# Side-chain swaps in a nanobody against an OmpR family response regulator

The site on this target, a DNA-binding response regulator of the OmpR family from Planctomycetota, poses a problem of mixed chemistry. Nonpolar side chains and the backbone of a β-strand lie beside helices bearing acidic and basic groups, so a binder must cover greasy surface while compensating polar groups for the water they lose.

Target sequence: MSDQDEPLRLKDKKILVVDDDPEIRAAIDHALQAEGALTQVCGDGNSAVRICEGDPPDLVVLDMMLPKRSGFLVLEKVKKFESAPRVIMVTANEGKRHQQYAENLEVDGYLLKPVRLERLITLAEDLLGGD

Starting nanobody: EVQLVESGGRLVRTGGSLRLSCAASGFIPFVLAMGWFRQAPGKEREVVAAIQTRKGKTWHADFVKGRFTISRDNAKNTVYLQMNSLKPEDTAVYYCAAANSVRGGSERSYEYWGQGTQVTVSS

Structure prediction before any mutation:
């Protein structure tokens, strides 16, 4: 096993993972950490807003269907912050109306569940400039 | 099934102009940006320009800045590349592509690709 196989694609990028499913949340968290990201996780929309306000991440990976505060309401709120994060929204819903609404709220990326982890890392790398 | 169809590629003289079009064959879910790429013989495919589908914010590669302009018809889901002051080095197959991120600066972020249209610029 090589000590140096691949460069870290998300080294030192601060990423918040928001999903109420603990298995999905852990899988995404692990994949991001494997690429060098500094991650935080939470399971509800109110916690997501609080974290973004108090310790702003570079990127939020945001489930659309959350308890307490929906993903759309989280997106709307965090995009009004002065140092608004990039947001990749993850959804099971392929509907045109949901996508148009997310675009109106300035979502930066949009993925269909089940989350393809390589796709997520690629979008995060692209949105964060890969520096 | 989503298809992107390019049109407008042809032979033009140096200094000439050409407009490429790209039409989508329906709603493309998860698309936030569209772009034009080109591939000259023996070279890697490279991004030429990109446009955000919602806000219309554009980006152009330095090698075409001032000469090429990307634009979009919001009503028809059609993207254009206006190419002015063409040079022989612009000869390539031009591809339309769609990305599920607003940046669209990396080939890897584009999921949907057209078949390409040939542009040939003669001396």
């Amino acid at each position: 096993m090589s000590d140096q196989d691949e460069p870290l694609r998300l080294k030192d990028k601060k990423i918040l993972v928001v999903d109420d499913d603990p298995e999905i949340r852990a899988a995404i968290d692990h994949a991001l950490q494997a690429e060098g990201a500094l991650t935080q996780v939470c399971g509800d929309g109110n916690s997501a807003v609080r974290i973004c306000e108090g310790d702003p991440p570079d990127l939020v990976v945001l489930d659309m269907m959350l308890p307490k505060r929906s993903g759309f309401l989280v997106l709307e709120k965090v995009k009004k912050f002065e140092s608004a994060p990039r947001v990749i929204m993850v959804t099971a819903n392929e509907g045109k109306r949901h996508q148009q609404y997310a675009e109106n709220l300035e979502v930066d990326g949009y993925l269909l569940k089940p989350v393809r982890l390589e796709r997520l890392i690629t979008l995060a790398e692209d949105l964060l400039g890969g520096d | 099934e989503v298809q992107l169809v390019e049109s407008g590629g042809r032979l033009v003289r140096t200094g000439g102009s050409l407009r490429l079009s790209c039409a989508a064959s329906g709603f493309i879910p998860f698309v936030l940006a569209m772009g034009w790429f080109r591939q000259a013989p023996g070279k890697e495919r490279e991004v030429v320009a990109a446009i955000q589908t919602r806000k219309g914010k554009t980006w152009h590669a330095d090698f075409v800045k001032g000469r090429f302009t990307i634009s979009r018809d919001n009503a028809k889901n059609t993207v254009y590349l206006q190419m002015n002051s063409l040079k022989p080095e612009d000869t390539a197959v031009y591809y339309c592509a769609a990305a599920n991120s607003v940046r669209g600066g990396s080939e890897r972020s584009y999921e949907y690709w057209g078949q390409g249209t040939q542009v040939t610029v003669s001396s």

Every structure and binding outcome here is a prediction from a modeled interface, not a measurement. Residues are numbered sequentially along each chain, without an antibody scheme. Each mutant is made from the running best, initially the starting nanobody.

## 1. G104D

Gly104, in the binder's CDR3 loop, hydrogen-bonds through its backbone to target Asp126. Applied to the running best, G104D is predicted to disfavor binding and is dropped. No reliable pose emerges, but a carboxylate here would plausibly repel Asp126.

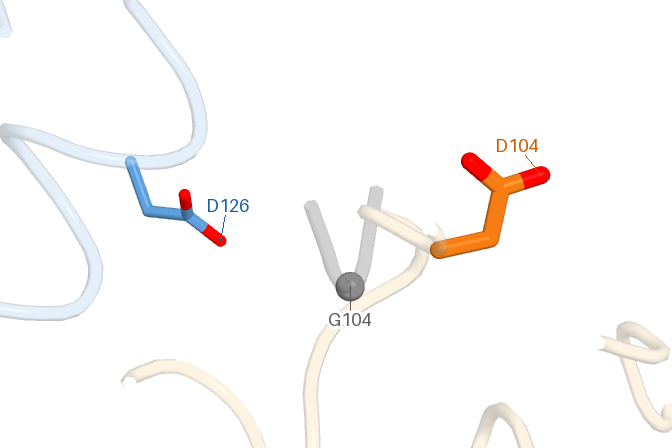
G104D beside target Asp126, with the old side chain gray, the new one orange and target residues blue. The close-ups each come from a single predicted structure, whose polar contacts are dashed; the description keeps to bonds found in a majority of the models.

## 2. L32Q

Leu32 in CDR1 rests against target Glu103 and Gly109. With L32Q, the binder is expected to grip the target worse, so leucine stays. The mutant's placement is uncertain; a polar amide may be costly to bury where leucine sat.

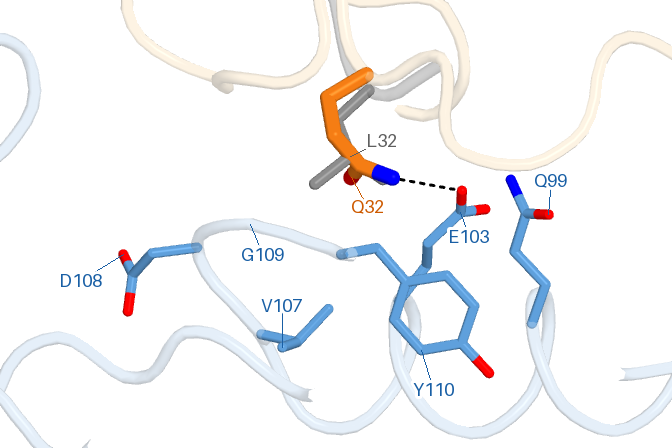
L32Q near target Glu103, Gly109 and Tyr110.

## 3. F30M/R54Y/S109E

CDR1 Phe30 contacts target Glu94, Tyr110, Leu111 and Leu112, CDR2 Arg54 meets target Glu103 and Asn104, and CDR3 Ser109 meets target Arg119 and Asp126. Within the binder, F30M/R54Y/S109E decreases predicted affinity and is discarded. There is no dependable pose, and although the new glutamate might repel Asp126, no swap can be blamed alone.

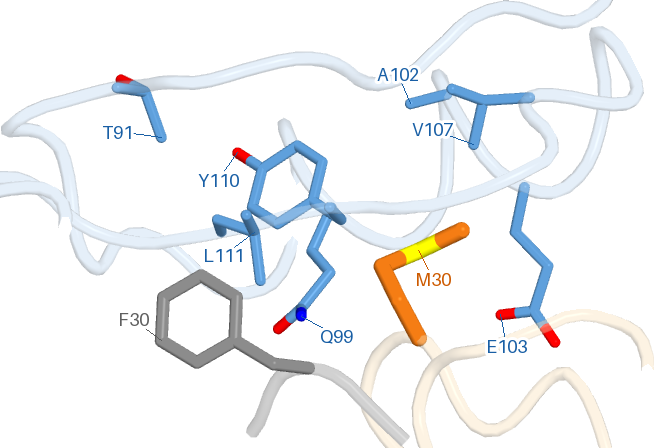
F30M among target Gln99, Tyr110 and Leu111.

## 4. L32V/N100R/S101N

Binder Leu32 changes along with two CDR3 residues: Asn100, which hydrogen-bonds to target Tyr110 and Arg119, and Ser101, which bonds to target Asp126. Applied together, these swaps disfavor modeled binding and are not kept. The new contacts are unresolved, though an arginine near target Arg119 is one possible liability.

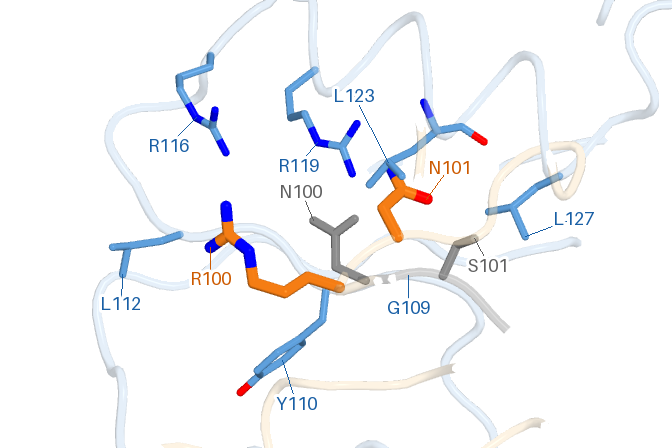
N100R/S101N overlaid on the earlier design's pose, near target Tyr110, Arg119 and Leu123.

## 5. L32T

This swap puts threonine where binder Leu32 meets target Glu103 and Gly109. With L32T, the predicted grip is weaker, and the running best stands. No trustworthy pose is available, but a shorter, more polar side chain probably fills the space poorly.

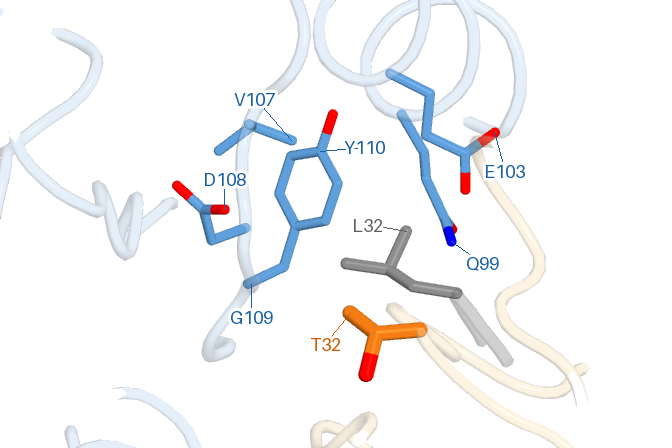
L32T facing target Glu103, Val107 and Gly109.

## 6. F27Y/K55T/N100Y

CDR1 Phe27 touches target Lys96, CDR2 Lys55 forms a salt bridge with target Glu106, and CDR3 Asn100 pairs with the backbone of target Tyr110. The combined change lowers computed affinity and is dropped. The mutant cannot be placed reliably; a lost salt bridge or crowding at binder position 100 could contribute.

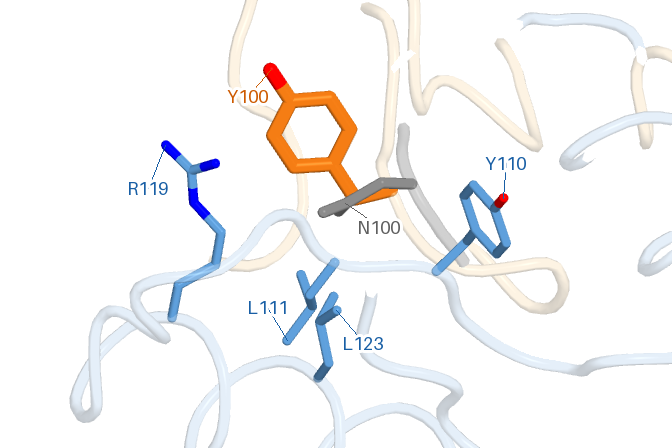
N100Y beside target Tyr110, Arg119 and Leu123.

## 7. L32F/S101D/R103D

Binder Leu32 lies against target Gly109, while CDR3 Ser101 and Arg103 both hydrogen-bond to target Asp126. Applied to the running best, L32F/S101D/R103D is predicted to disfavor binding and is set aside. The pose is uncertain, but added acids near Asp126 suggest repulsion, and the phenyl ring may also fit badly.

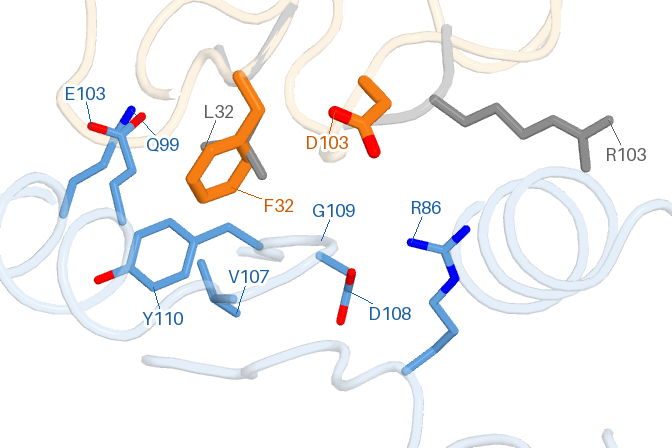
L32F/R103D overlaid on the earlier design's pose, with target Arg86, Glu103 and Gly109.

## 8. L32H

Histidine replaces binder Leu32 next to target Glu103 and Gly109. With L32H, the binder is modeled to grip worse, and leucine is retained. Again no clear pose results. Glutamine, threonine and histidine each lose alone, which suggests that this position needs nonpolar packing.

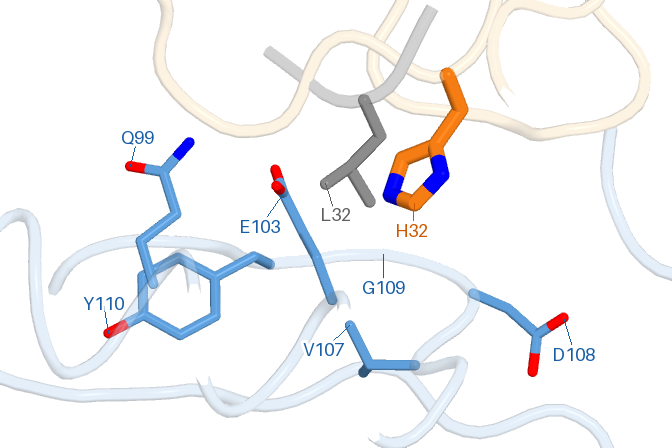
L32H near target Glu103, Gly109 and Tyr110.

## 9. P29Y

Pro29 in CDR1 only grazes target Glu94 and Gln99. The P29Y change leaves predicted affinity about the same and is not adopted. The tyrosine lies against target Gln99 and Glu103, but other contacts shift, and binder Val31 loses its backbone bond to Gln99. Gains and losses may cancel.

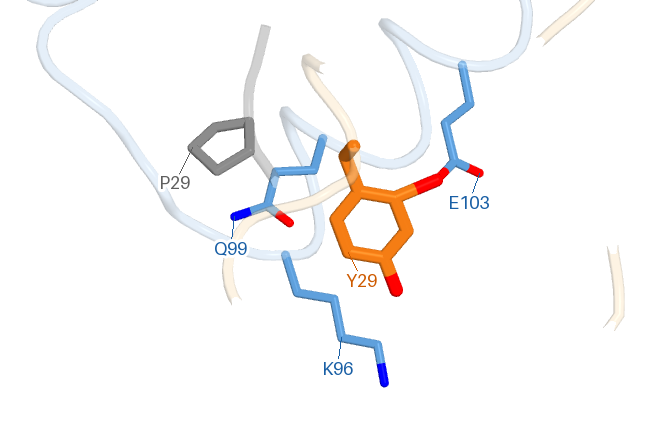
P29Y with the old binder overlaid on the new pose, near target Lys96, Gln99 and Glu103.

## 10. V102I/R103K/R108S

In CDR3, Val102 pairs with the backbone of target Asp108, Arg103 bonds to target Asp126, and Arg108 forms salt bridges with target Glu118 and Glu125. Together, the swaps disfavor computed binding and are discarded. Without a credible pose, the loss of those bridges is only one candidate cause.

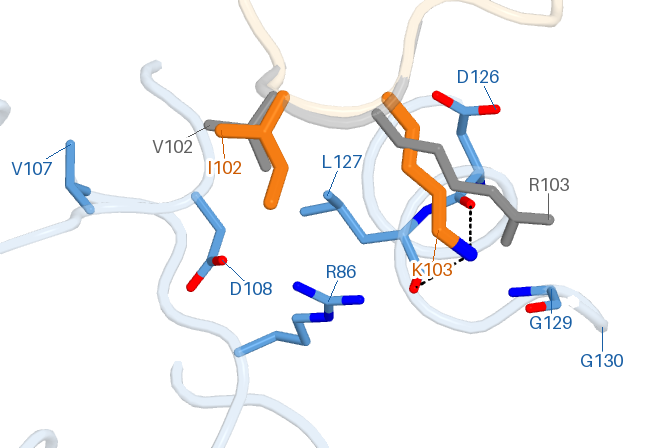
V102I/R103K near target Asp108, Asp126 and Leu127.

## 11. F30L

Binder Phe30 contacts target Glu94 and Tyr110 through Leu112, and its backbone bonds to target Gln99. With F30L, the binder is predicted to grip better, and this mutant becomes the running best. Leucine keeps only the contacts with Tyr110 through Leu112, while binder Phe27 gains target Glu94 and Leu112. The smaller side chain may let CDR1 settle while preserving hydrophobic cover.

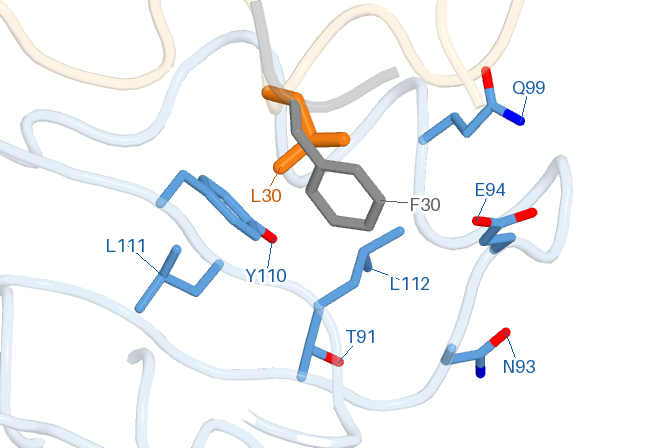
F30L against target Tyr110, Leu111 and Leu112.

## 12. N100L

Binder Asn100 hydrogen-bonds to the backbone of target Tyr110 and to target Arg119, and touches target Leu123. Within the binder, N100L increases predicted affinity and is carried forward. Leucine keeps the backbone-to-backbone bond and trades the other contacts for packing against target Tyr110 and Leu112. Burying these largely nonpolar side chains is probably worth more than the amide's hydrogen bonds, for which water competes.

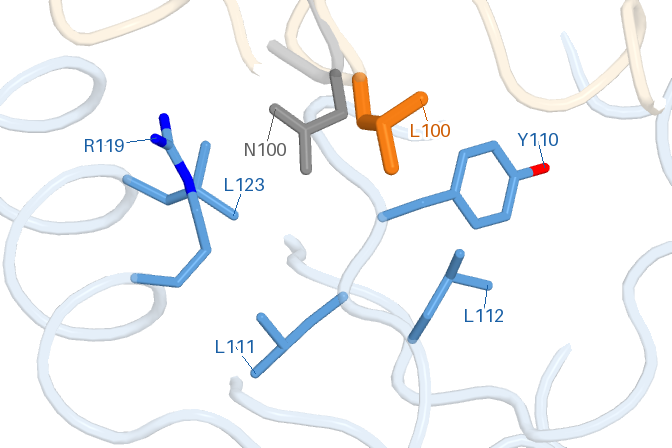
N100L beside target Tyr110, Leu112 and Arg119.

## 13. S101T

Binder Ser101 now only brushes target Asp108, Gly109, Leu123 and Leu127. Applied to the running best, S101T is roughly binding-neutral in the prediction, so serine stays. Threonine bonds to the backbone of Asp108 and rests on Leu123; the contacts do not explain why no gain follows.

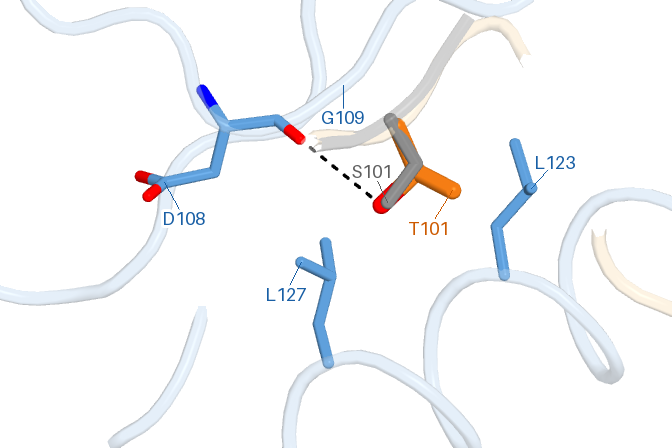
S101T among target Asp108, Gly109, Leu123 and Leu127.

## 14. S106K

Ser106 in CDR3 makes marginal contact with target Asp126. With S106K, the modeled grip improves, and the swap is kept. Lysine's own contact is just as marginal, so direct contacts do not explain the gain. Its charge may suit the nearby acids, or the benefit may be indirect, since binder Ser109 and Glu111 gain bonds to target Arg119.

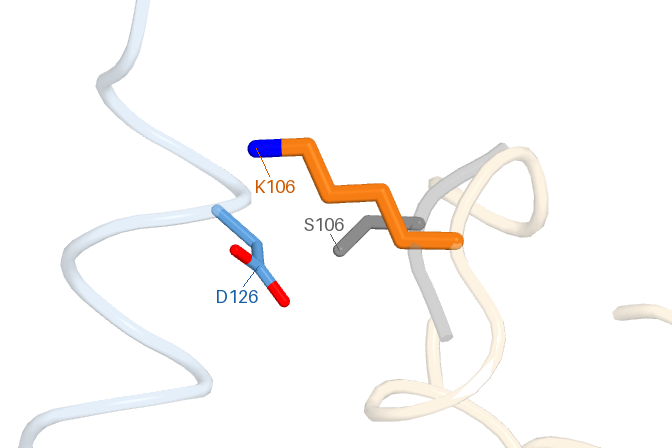
S106K near target Asp126.

## 15. R108Y

Binder Arg108 forms salt bridges with target Glu125 and Asp126, touches target Thr122, and sits near the like charge of target Arg9. The R108Y change decreases expected affinity, so arginine stays. Tyrosine keeps a backbone bond to target Arg119 and lies against Thr122 and Asp126, but forms no salt bridges. Those bridges apparently outweigh any repulsion from Arg9.

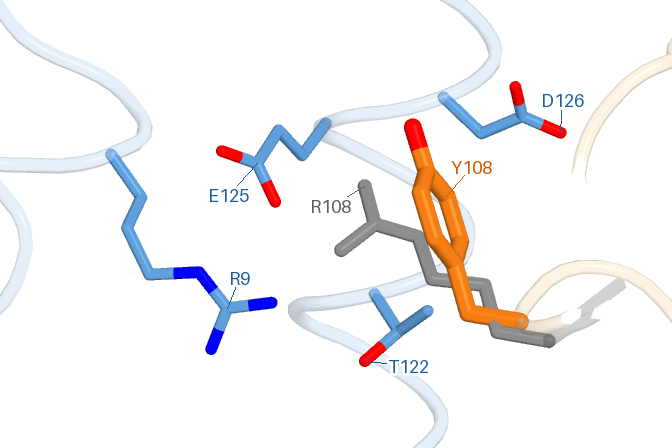
R108Y among target Arg9, Thr122, Glu125 and Asp126.

## 16. V102Y

Binder Val102 sits against target Asp108, with their backbones hydrogen-bonded. Applied to the running best, V102Y is predicted to disfavor binding strongly and is dropped. No reliable pose remains. Compact, β-branched valine suits an extended backbone, and a bulky ring may disrupt the pairing.

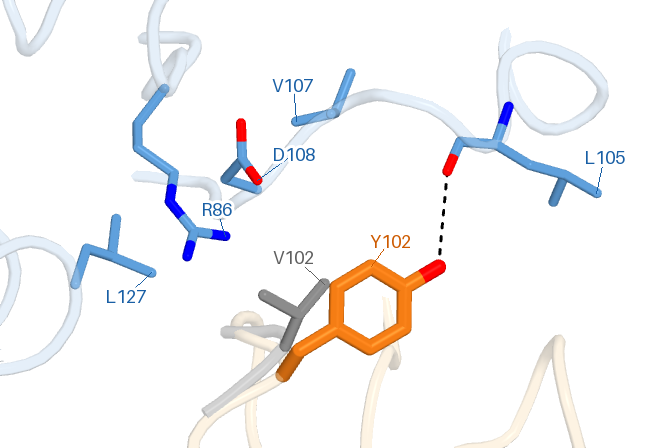
V102Y near target Arg86, Asp108 and Leu127.

## 17. I28E/L100N/R108K

CDR1 Ile28 has no lasting target contact, binder Leu100 covers target Tyr110 and Leu112, and binder Arg108 pairs with target Glu125 and Asp126. With all three swaps, the computed grip is far worse, and none is kept. The new contacts are unknown. Undoing the favorable N100L probably contributes, but the other swaps may too.

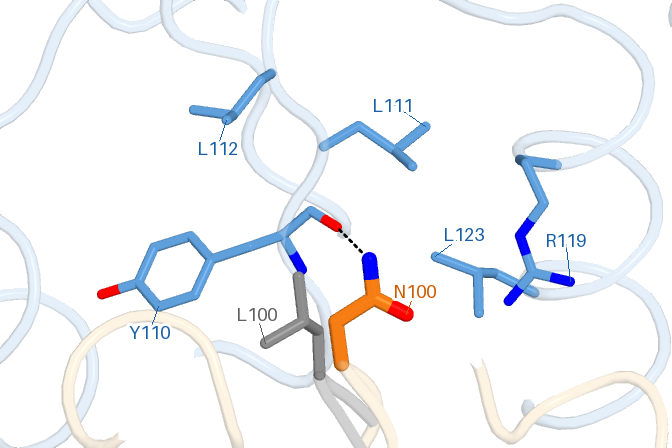
L100N beside target Tyr110, Leu112 and Arg119.

## 18. S101T/R103A/S109N

Binder Ser101 lies loosely by target Asp108 and Leu123, and binder Ser109 bonds to target Arg119 and Asp126. Binder Arg103 bonds to the backbones of target Asp126 and Gly129 and pairs with target Asp131, but is close to target Arg86. The combined change increases predicted affinity and becomes the running best.

Thr101 bonds to the Asp108 backbone and touches Leu123, Ala103 rests on Asp126, and Asn109 bonds to Arg119 and Asp126. Binder Lys106 also gains a salt bridge with Asp126. Relief of repulsion from Arg86 may help, but no single swap can be credited; S101T alone is neutral in an earlier background.

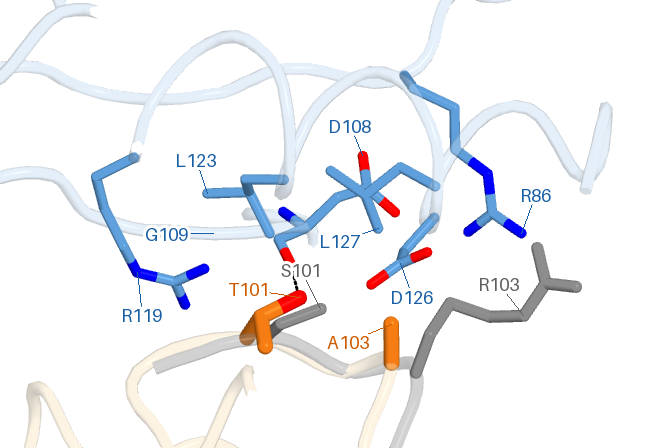
S101T/R103A among target Arg86, Asp108, Leu123 and Asp126.

## What the predictions favor

The best design overall carries F30L/N100L/S101T/R103A/S106K/S109N. It is predicted to bind far better than the starting nanobody, with a confidently modeled interface.

Final sequence: EVQLVESGGRLVRTGGSLRLSCAASGFIPLVLAMGWFRQAPGKEREVVAAIQTRKGKTWHADFVKGRFTISRDNAKNTVYLQMNSLKPEDTAVYYCAAALTVAGGKERNYEYWGQGTQVTVSS

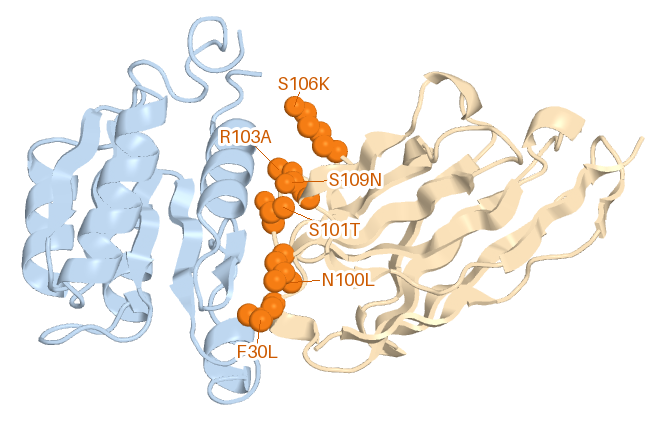
The final complex, with the target pale blue, the binder pale orange and side chains that differ from the start as orange spheres.

The predictions favor a nonpolar center built on backbone pairing. Binder positions 100 and 102 hydrogen-bond to the backbones of target Tyr110 and Asp108 and, among the residues tried, do best as leucine and valine. Binder Leu30 and Leu32 add aliphatic cover around Tyr110.

At the helix bearing target Arg119, Glu125 and Asp126, they favor complementary charges: binder Lys106 and Arg108 face the acids, and binder Glu111 faces Arg119. Binder Thr101, Ala103 and Asn109 are supported as a set.

The predictions argue against polar side chains at binder position 32, a bulky ring at 102, an acid at 104, and giving up the salt bridges of binder Arg108.